# Refining a nanobody against a DUF2969 domain-containing protein

The target is a DUF2969 domain-containing protein, or possibly one domain of it. The binding site spans several strands and their adjoining loops, where charged side chains surround a few hydrophobic ones.

Target sequence: MAKKDKKIEVNVKDIERRHQPVQQVFIGKRLIGEVLADGNRFKALLTADESEFYVRSQEEGLEVVLQQYHLHQG

Starting nanobody: QVQLVQSGGGLVQAGGSLRLSCAASVRFDEISKVGWYRQAPGKQRELVADISRFGRTYYADSGKGRFTISRDNAKNTVYLQMNRLKPEDTAVYYCHAETLSIDGSEAWGQGTQVTVSS

Here is the predicted structure of the unmutated complex.
């Protein structure tokens, strides 16, 4: 009857790849997506299917990764 | 902990070919990206090529058009086919993997020497 809310722990790890910043997004300890520089913009890349979403900021990219993760959780 | 075991390499004449192999201790669905770096004497380690979990490839300009990365998922093995080798391809080549885990984010192979004589 009562719903149990599980806290989902989002962790972000900043790394460098090919001399460009990459923001890695984890749920718990598992990678679910990345936000990469893409010229003057950014790109959100999903781990589950490697789909790409072009965004204007890192914050927007993080939001997209989390939204898409939740959608794929069913 | 992911283990990467390399094979291949050696001495070859300019214009020749070599195939490098790298066997992973886990299935590739646990690896976000696997590929090859190289380091020539006195130079920094540089990315050569990699392949993502779903098969997307990247090639550095130094080997583009001459090198092909591929993998055999059944054998947990990634290959780098190097054609039309040049003396400037001489380096130690390292297999590298990025994992899906925050705690064990990368692994490196032991390295193999590739020497291209003129």
């Amino acid at each position: 009857m009562a719903k149990k809310d599980k806290k989902i722990e989002v962790n972000v790890k900043d790394i460098e790849r090919r001399h460009q910043p990459v923001q890695q997004v984890f749920i718990g300890k598992r990678l679910i997506g990345e936000v990469l520089a893409d010229g003057n913009r950014f790109k959100a890349l999903l781990t589950a299917d490697e789909s790409e979403f072009y965004v204007r900021s890192q914050e927007e990219g993080l939001e997209v990764v989390l939204q898409q993760y939740h959608l794929h959780q069913g | 902990q992911v283990q990467l075991v390399q094979s291949g390499g050696g001495l070859v004449q300019a214009g020749g070919s070599l195939r490098l192999s790298c066997a992973a201790s886990v299935r590739f669905d646990e690896i976000s990206k696997v590929g090859w770096y190289r380091q020539a004497p006195g130079k920094q380690r540089e990315l050569v090529a990699d392949i993502s979990r779903f098969g997307r490839t990247y090639y550095a300009d130094s080997g583009k058009g001459r090198f092909t990365i591929s993998r055999d998922n059944a054998k947990n093995t990634v290959y780098l086919q190097m054609n039309r080798l040049k003396p400037e391809d001489t380096a130690v080549y390292y297999c590298h993997a990025e994992t899906l885990s925050i705690d064990g984010s990368e692994a490196w192979g032991q390295g193999t020497q590739v020497t291209v004589s003129s």

Every structure and binding effect described here is computed, not measured. Residues are numbered sequentially along each chain, not by an antibody scheme.

In the starting design, binder CDR3 residues L100 and I102 form backbone hydrogen bonds with target L31 and K29. CDR2 meets target R18 and the stretch from T47 to E52, while CDR1 lies near target R17 and R30. Each candidate is built on and compared with the working design, the best one so far.

## 1. F54T/Y58Q/I102H

F54T/Y58Q/I102H scores below the working design and is discarded. Originally, binder F54 lies against target A48, D49 and E50, binder Y58 against target R18, and binder I102 against target F26 and K29. More polar replacements may weaken this packing, but the new complex cannot be modelled reliably.

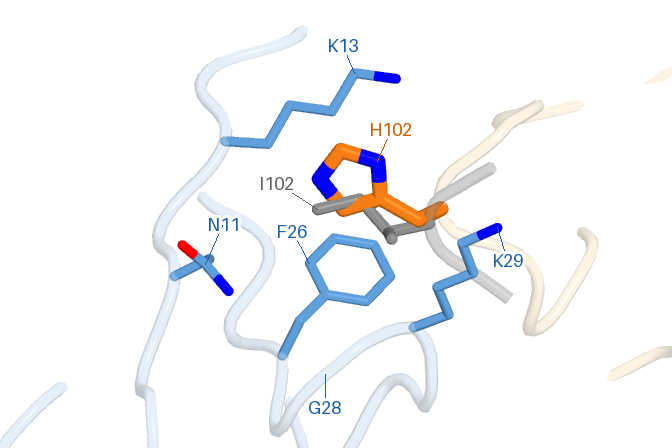
I102H is shown near target F26 and K29, with the old side chain in gray, the new one in orange and target residues in blue. The close-ups each come from a single predicted structure, whose polar contacts are dashed; a bond that most other predictions lack is treated as absent in the text.

## 2. K33R/T99L/I102P

K33R/T99L/I102P is predicted to be severely damaging and is dropped. Its placement on the target is uncertain, but proline is a plausible cause: it lacks an amide hydrogen and could disrupt the backbone bond between binder I102 and target K29. Arginine at binder position 33 retains a positive charge that sat near target R17 and R18, while binder T99 had no consistent contact to lose.

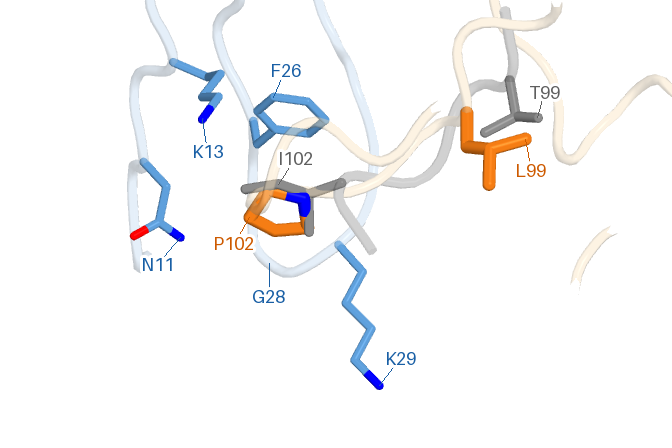
I102P and T99L are shown with target K13, F26 and K29.

## 3. S52P/S101I/S105D

The candidate S52P/S101I/S105D scores far below the working design, which stays unchanged. It removes the serines that hydrogen-bond to target E50 (binder S52) and target K13 (binder S105), and adds bulk where binder S101 only grazes the site. With no dependable model of the complex, these effects cannot be separated.

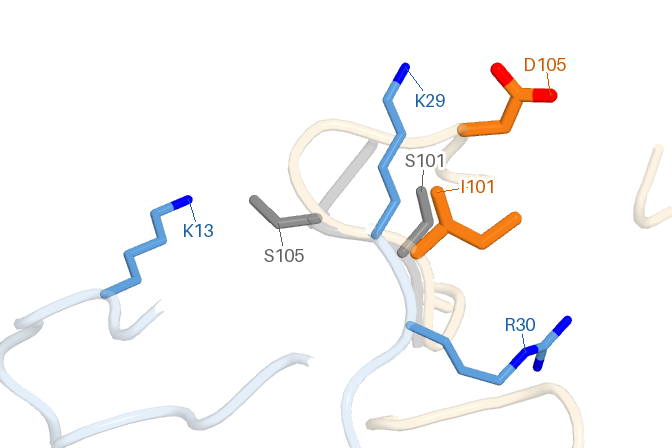
S101I and S105D are shown with target K13, K29 and R30.

## 4. E30D/S32R/S101G

E30D/S32R/S101G also falls far below the working design and is set aside. Its binding geometry is unresolved, so the reasons are tentative. Shortening binder E30 may strain its salt bridge with target R30, arginine at binder position 32 may fit poorly beside hydrophobic target L31, and glycine may loosen CDR3.

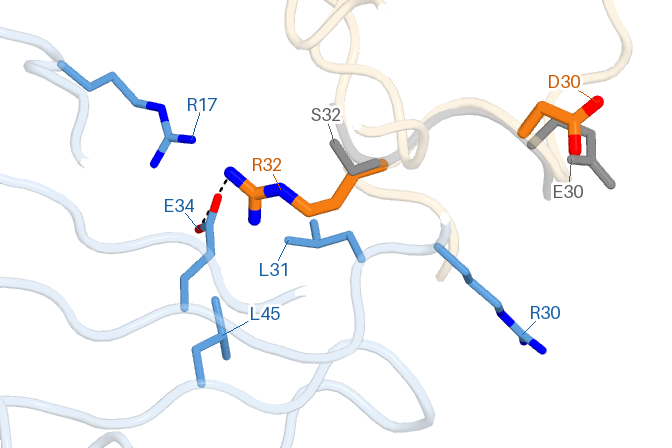
S32R and E30D are shown with target R17, R30, L31 and E34.

## 5. F54K

F54K is predicted to be tolerated, scoring level with the working design, and is not adopted. Lysine keeps the packing against target D49 and E50 and the backbone hydrogen bond to E50. It loses the packing on target A48, but binder R53 gains a hydrogen bond to that residue's backbone and no longer sits close to positively charged target R30. These changes may offset one another.

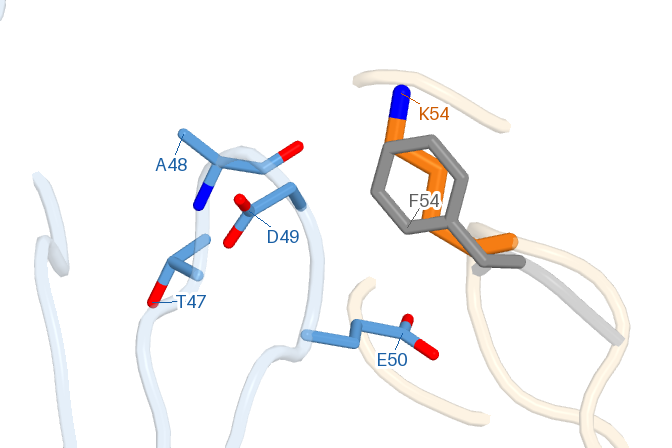
F54K is shown beside target T47, A48, D49 and E50.

## 6. S32N/D50S/D103T

Heavy damage is predicted for S32N/D50S/D103T, and it is rejected. Binder D50 and D103 formed salt bridges with target R18 and K29, respectively, whereas binder S32 made only glancing contact. Removing both negative charges is a likely explanation, although the new contacts cannot be established.

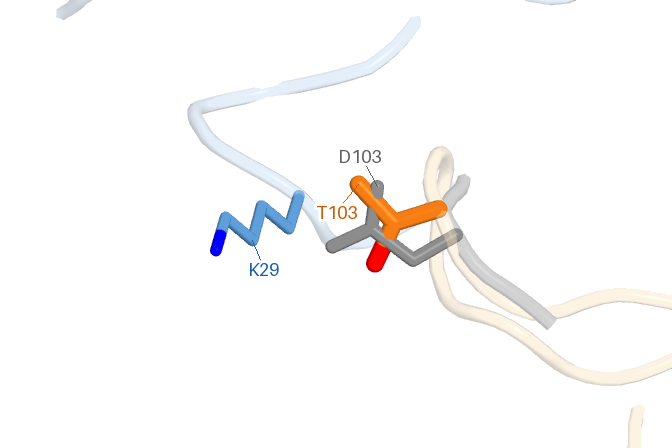
D103T is shown beside target K29.

## 7. D29S/S101D/I102P

D29S/S101D/I102P scores far below the working design and is not kept. Binder D29 and S101 were marginal to the interface, while binder I102 supplied both packing and a backbone bond. As in candidate 2, proline here accompanies an unreliable model of the complex, though neither candidate tests it alone.

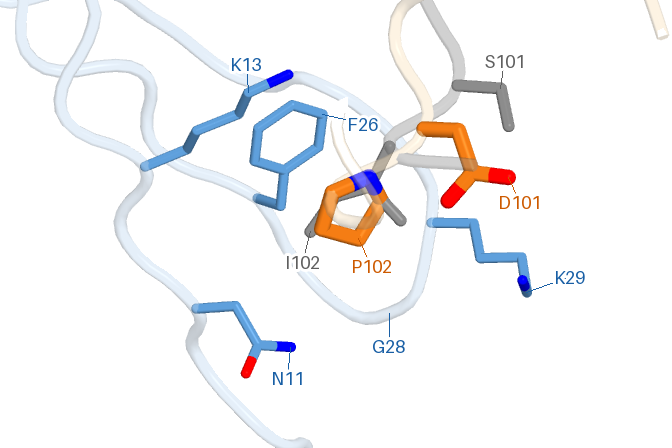
I102P and S101D are shown with target F26, G28 and K29.

## 8. S32L

S32L is predicted to be strongly advantageous and becomes the working design. Where serine only brushed target L31 and E50, leucine packs against L31. Binder K33 also gains packing on target R17, while binder L100 loses its packing on target R30. The benefit probably comes from burying two hydrophobic leucines against each other.

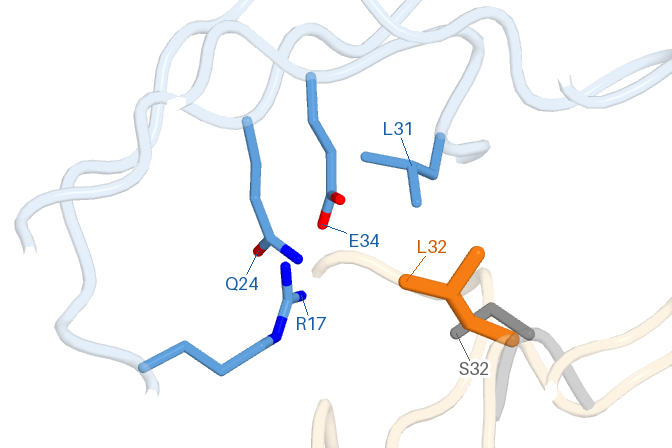
S32L is shown with target R17, Q24, L31 and E34.

## 9. R56I/Y58Q/S101D

R56I/Y58Q/S101D scores far below the new working design and is discarded. Isoleucine at binder position 56 still touches target E50, but loses arginine's salt bridges to target E50 and E52 and its hydrogen bond to the E50 backbone. Binder Q58 scarcely reaches target R18, against which tyrosine packed, and binder position 101 remains peripheral. Binder K33 and S105 also lose their respective packing on target R17 and bond to target K13. The weakened CDR2 contacts plausibly explain much of the decline.

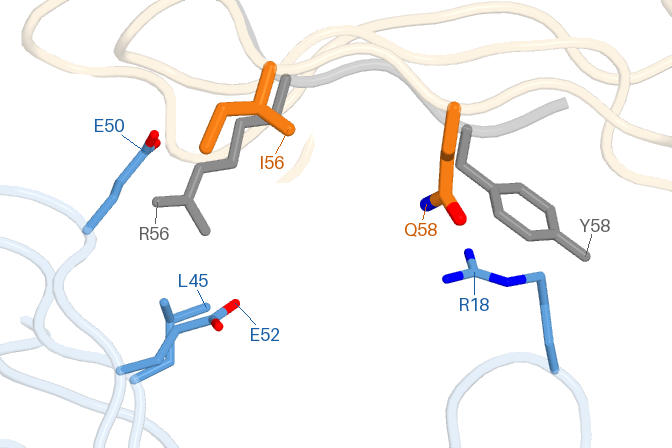
R56I and Y58Q are shown with target R18, E50 and E52.

## 10. K33I/G104V/S105P

K33I/G104V/S105P scores above the working design, and all three mutations are carried forward. Isoleucine at binder position 33 preserves packing on target R17 while removing a positive charge beside target R17 and R18. Binder position 104 has no lasting contact before or after, and binder P105 gives up the hydrogen bond to target K13. Relief of repulsion is an attractive explanation, but a stiffer CDR3 could contribute too.

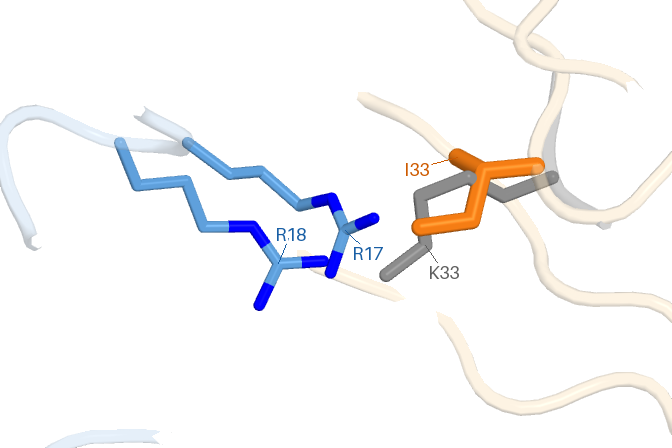
K33I is shown beside target R17 and R18.

## 11. S52R/F54W/D103S

S52R/F54W/D103S is predicted to be tolerated with no clear gain, so the working design stands. Binder R52 replaces a hydrogen bond to target E50 with salt bridges to target E34 and E50, but approaches the like charge of target R17. Binder W54 keeps the loop packing and hydrogen-bonds to the backbone of target T47 and A48. Meanwhile, binder positions 53 and 54 lose their backbone bonds to target E50, and binder S103 loses the salt bridge and packing with target K29. Gains and losses appear to cancel.

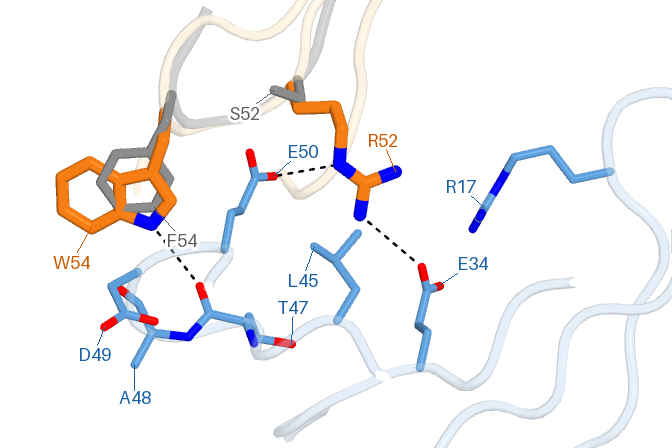
F54W and S52R are shown with target R17, E34, T47, A48 and E50.

## 12. F28L/V34I/T99L

F28L/V34I/T99L is predicted to be advantageous and joins the working design. None of these binder positions consistently touches the target before or after, so contacts do not explain the gain. The mutations may instead help support CDR1 and CDR3. The presence of T99L here suggests that it was not the main problem in candidate 2.

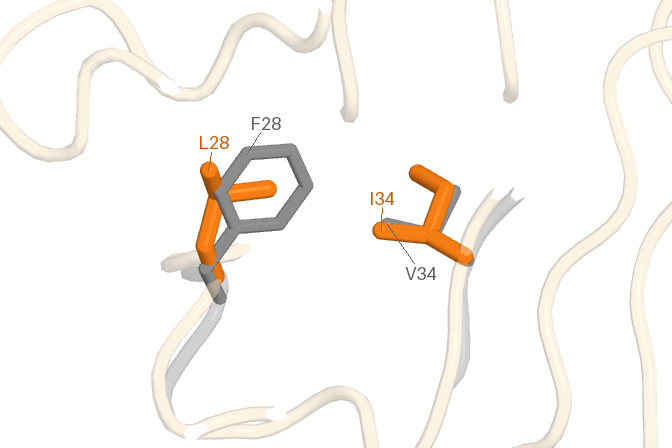
F28L and V34I are shown, with no target residue close enough to draw.

## 13. L32S/S101R/I102R

L32S/S101R/I102R scores far below the working design and is dropped. Both binder position 32 and binder L100 lose their packing on target L31, and the salt bridge from binder E30 to target R30 disappears. Binder R101 packs against target K29 but brings a like charge. Binder R102 keeps isoleucine's contacts and adds others with target N11 and G28. Given candidate 8, losing leucine 32 probably accounts for part of the damage.

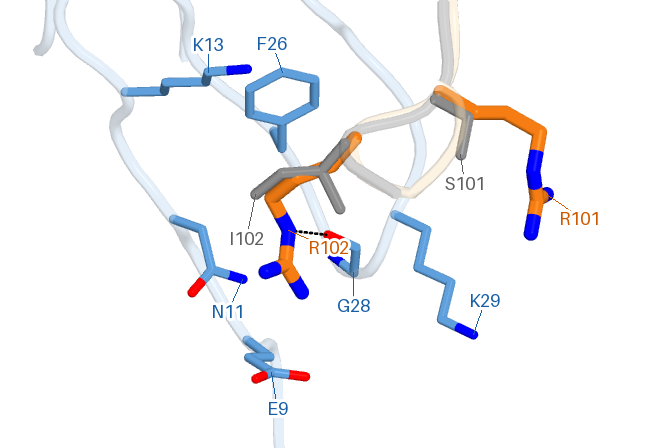
I102R and S101R are shown with target N11, F26, G28 and K29.

## 14. I102T

On its own, I102T is predicted to be damaging, so isoleucine stays. Threonine retains the backbone bond with target K29 and the contact with target F26, but no longer packs against K29. A larger nonpolar side chain probably covers the lysine's hydrocarbon stem better.

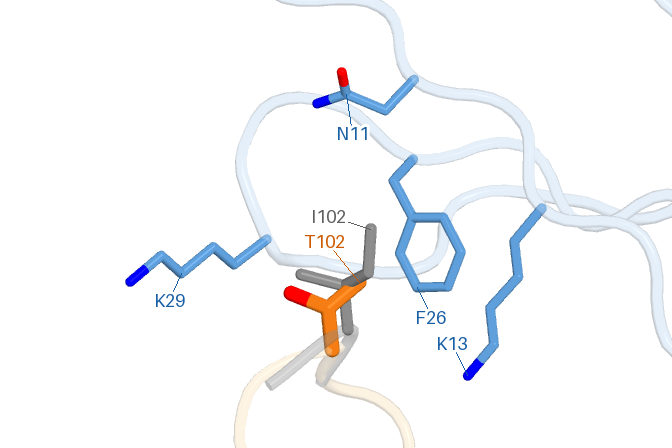
I102T is shown with target N11, K13, F26 and K29.

## 15. D50S

The single mutation D50S scores below the working design and is not adopted. Serine loses the salt bridge with target R18 and finds no replacement partner, while binder L100 loses its packing on target L31. This supports a role for negative charge opposite target R18, as suspected in candidate 6.

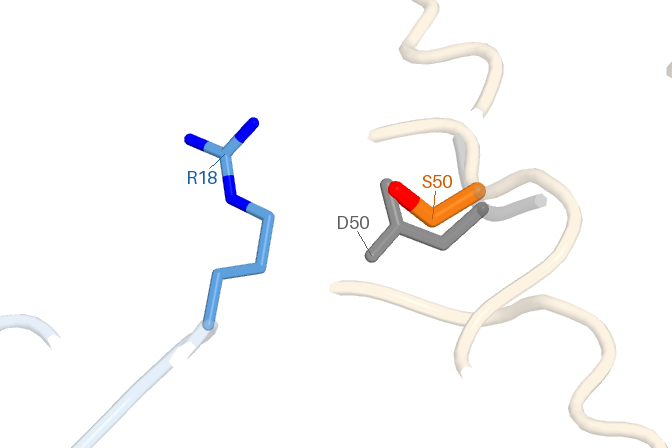
D50S is shown beside target R18.

## 16. D50I/R53K/L100M

D50I/R53K/L100M is predicted to be highly damaging and is rejected. It again removes the acidic partner of target R18. It also alters binder R53, which bonded to target T47 and E50, and binder L100, which rested on target R30 and L31. The modelled complex is too uncertain to show which change matters most.

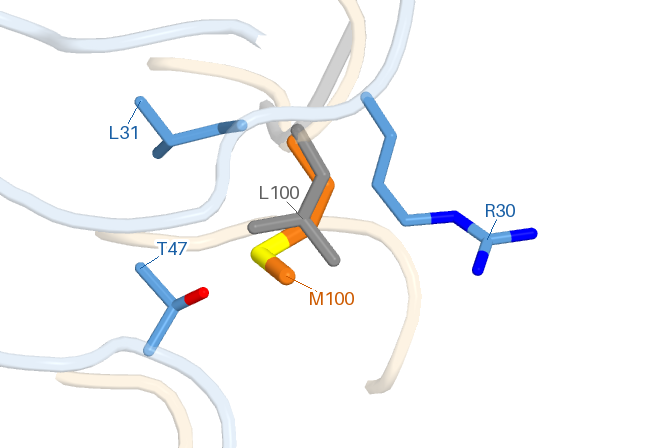
L100M is shown with target R30, L31 and T47.

## The final design

The best design is candidate 12, which carries F28L/S32L/K33I/V34I/T99L/G104V/S105P. It scores far above the starting design, and its interface is predicted with confidence.

Final sequence: QVQLVQSGGGLVQAGGSLRLSCAASVRLDEILIIGWYRQAPGKQRELVADISRFGRTYYADSGKGRFTISRDNAKNTVYLQMNRLKPEDTAVYYCHAELLSIDVPEAWGQGTQVTVSS

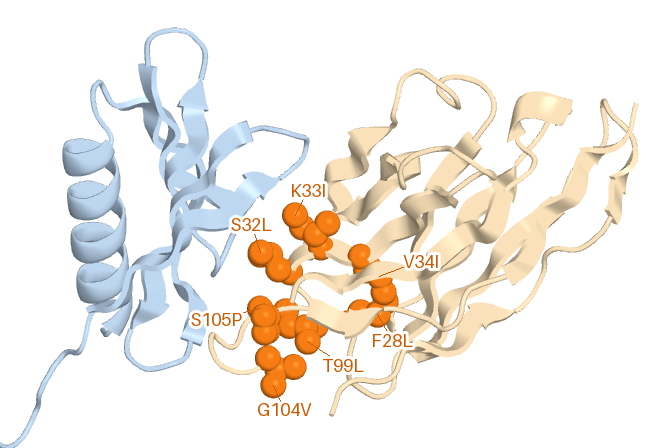
The final complex is shown with the target in pale blue, the binder in pale orange and the side chains that differ from the start as orange spheres.

## What this target wants from a binder

The predictions favor hydrophobic packing from CDR1 and CDR3. Leucine at binder position 32, against target L31, has the clearest support, followed by isoleucine at 102, against target F26 and K29. Binder L100 and I102 also hold the target backbone through hydrogen bonds. An uncharged side chain such as isoleucine appears to suit binder position 33, beside target R17, although it was tested only with other mutations.

Around this packing, the predictions favor complementary charges, most clearly binder D50 opposite target R18. With less direct evidence, they support keeping binder R56 opposite target E50 and E52, binder E30 and D103 opposite target R30 and K29, and binder Y58 against target R18. The salt bridge from binder E98 to target R17 persists but is untested. Binder position 54 is more permissive, accepting lysine alone or tryptophan in combination.

The models argue against small polar residues at binder positions 32 and 102 and against removing the charge at 50. Proline at 102 is also suspect, though proline at 105 is accommodated. Additional contacts offer no assured gain in predicted binding when they come at the cost of existing ones.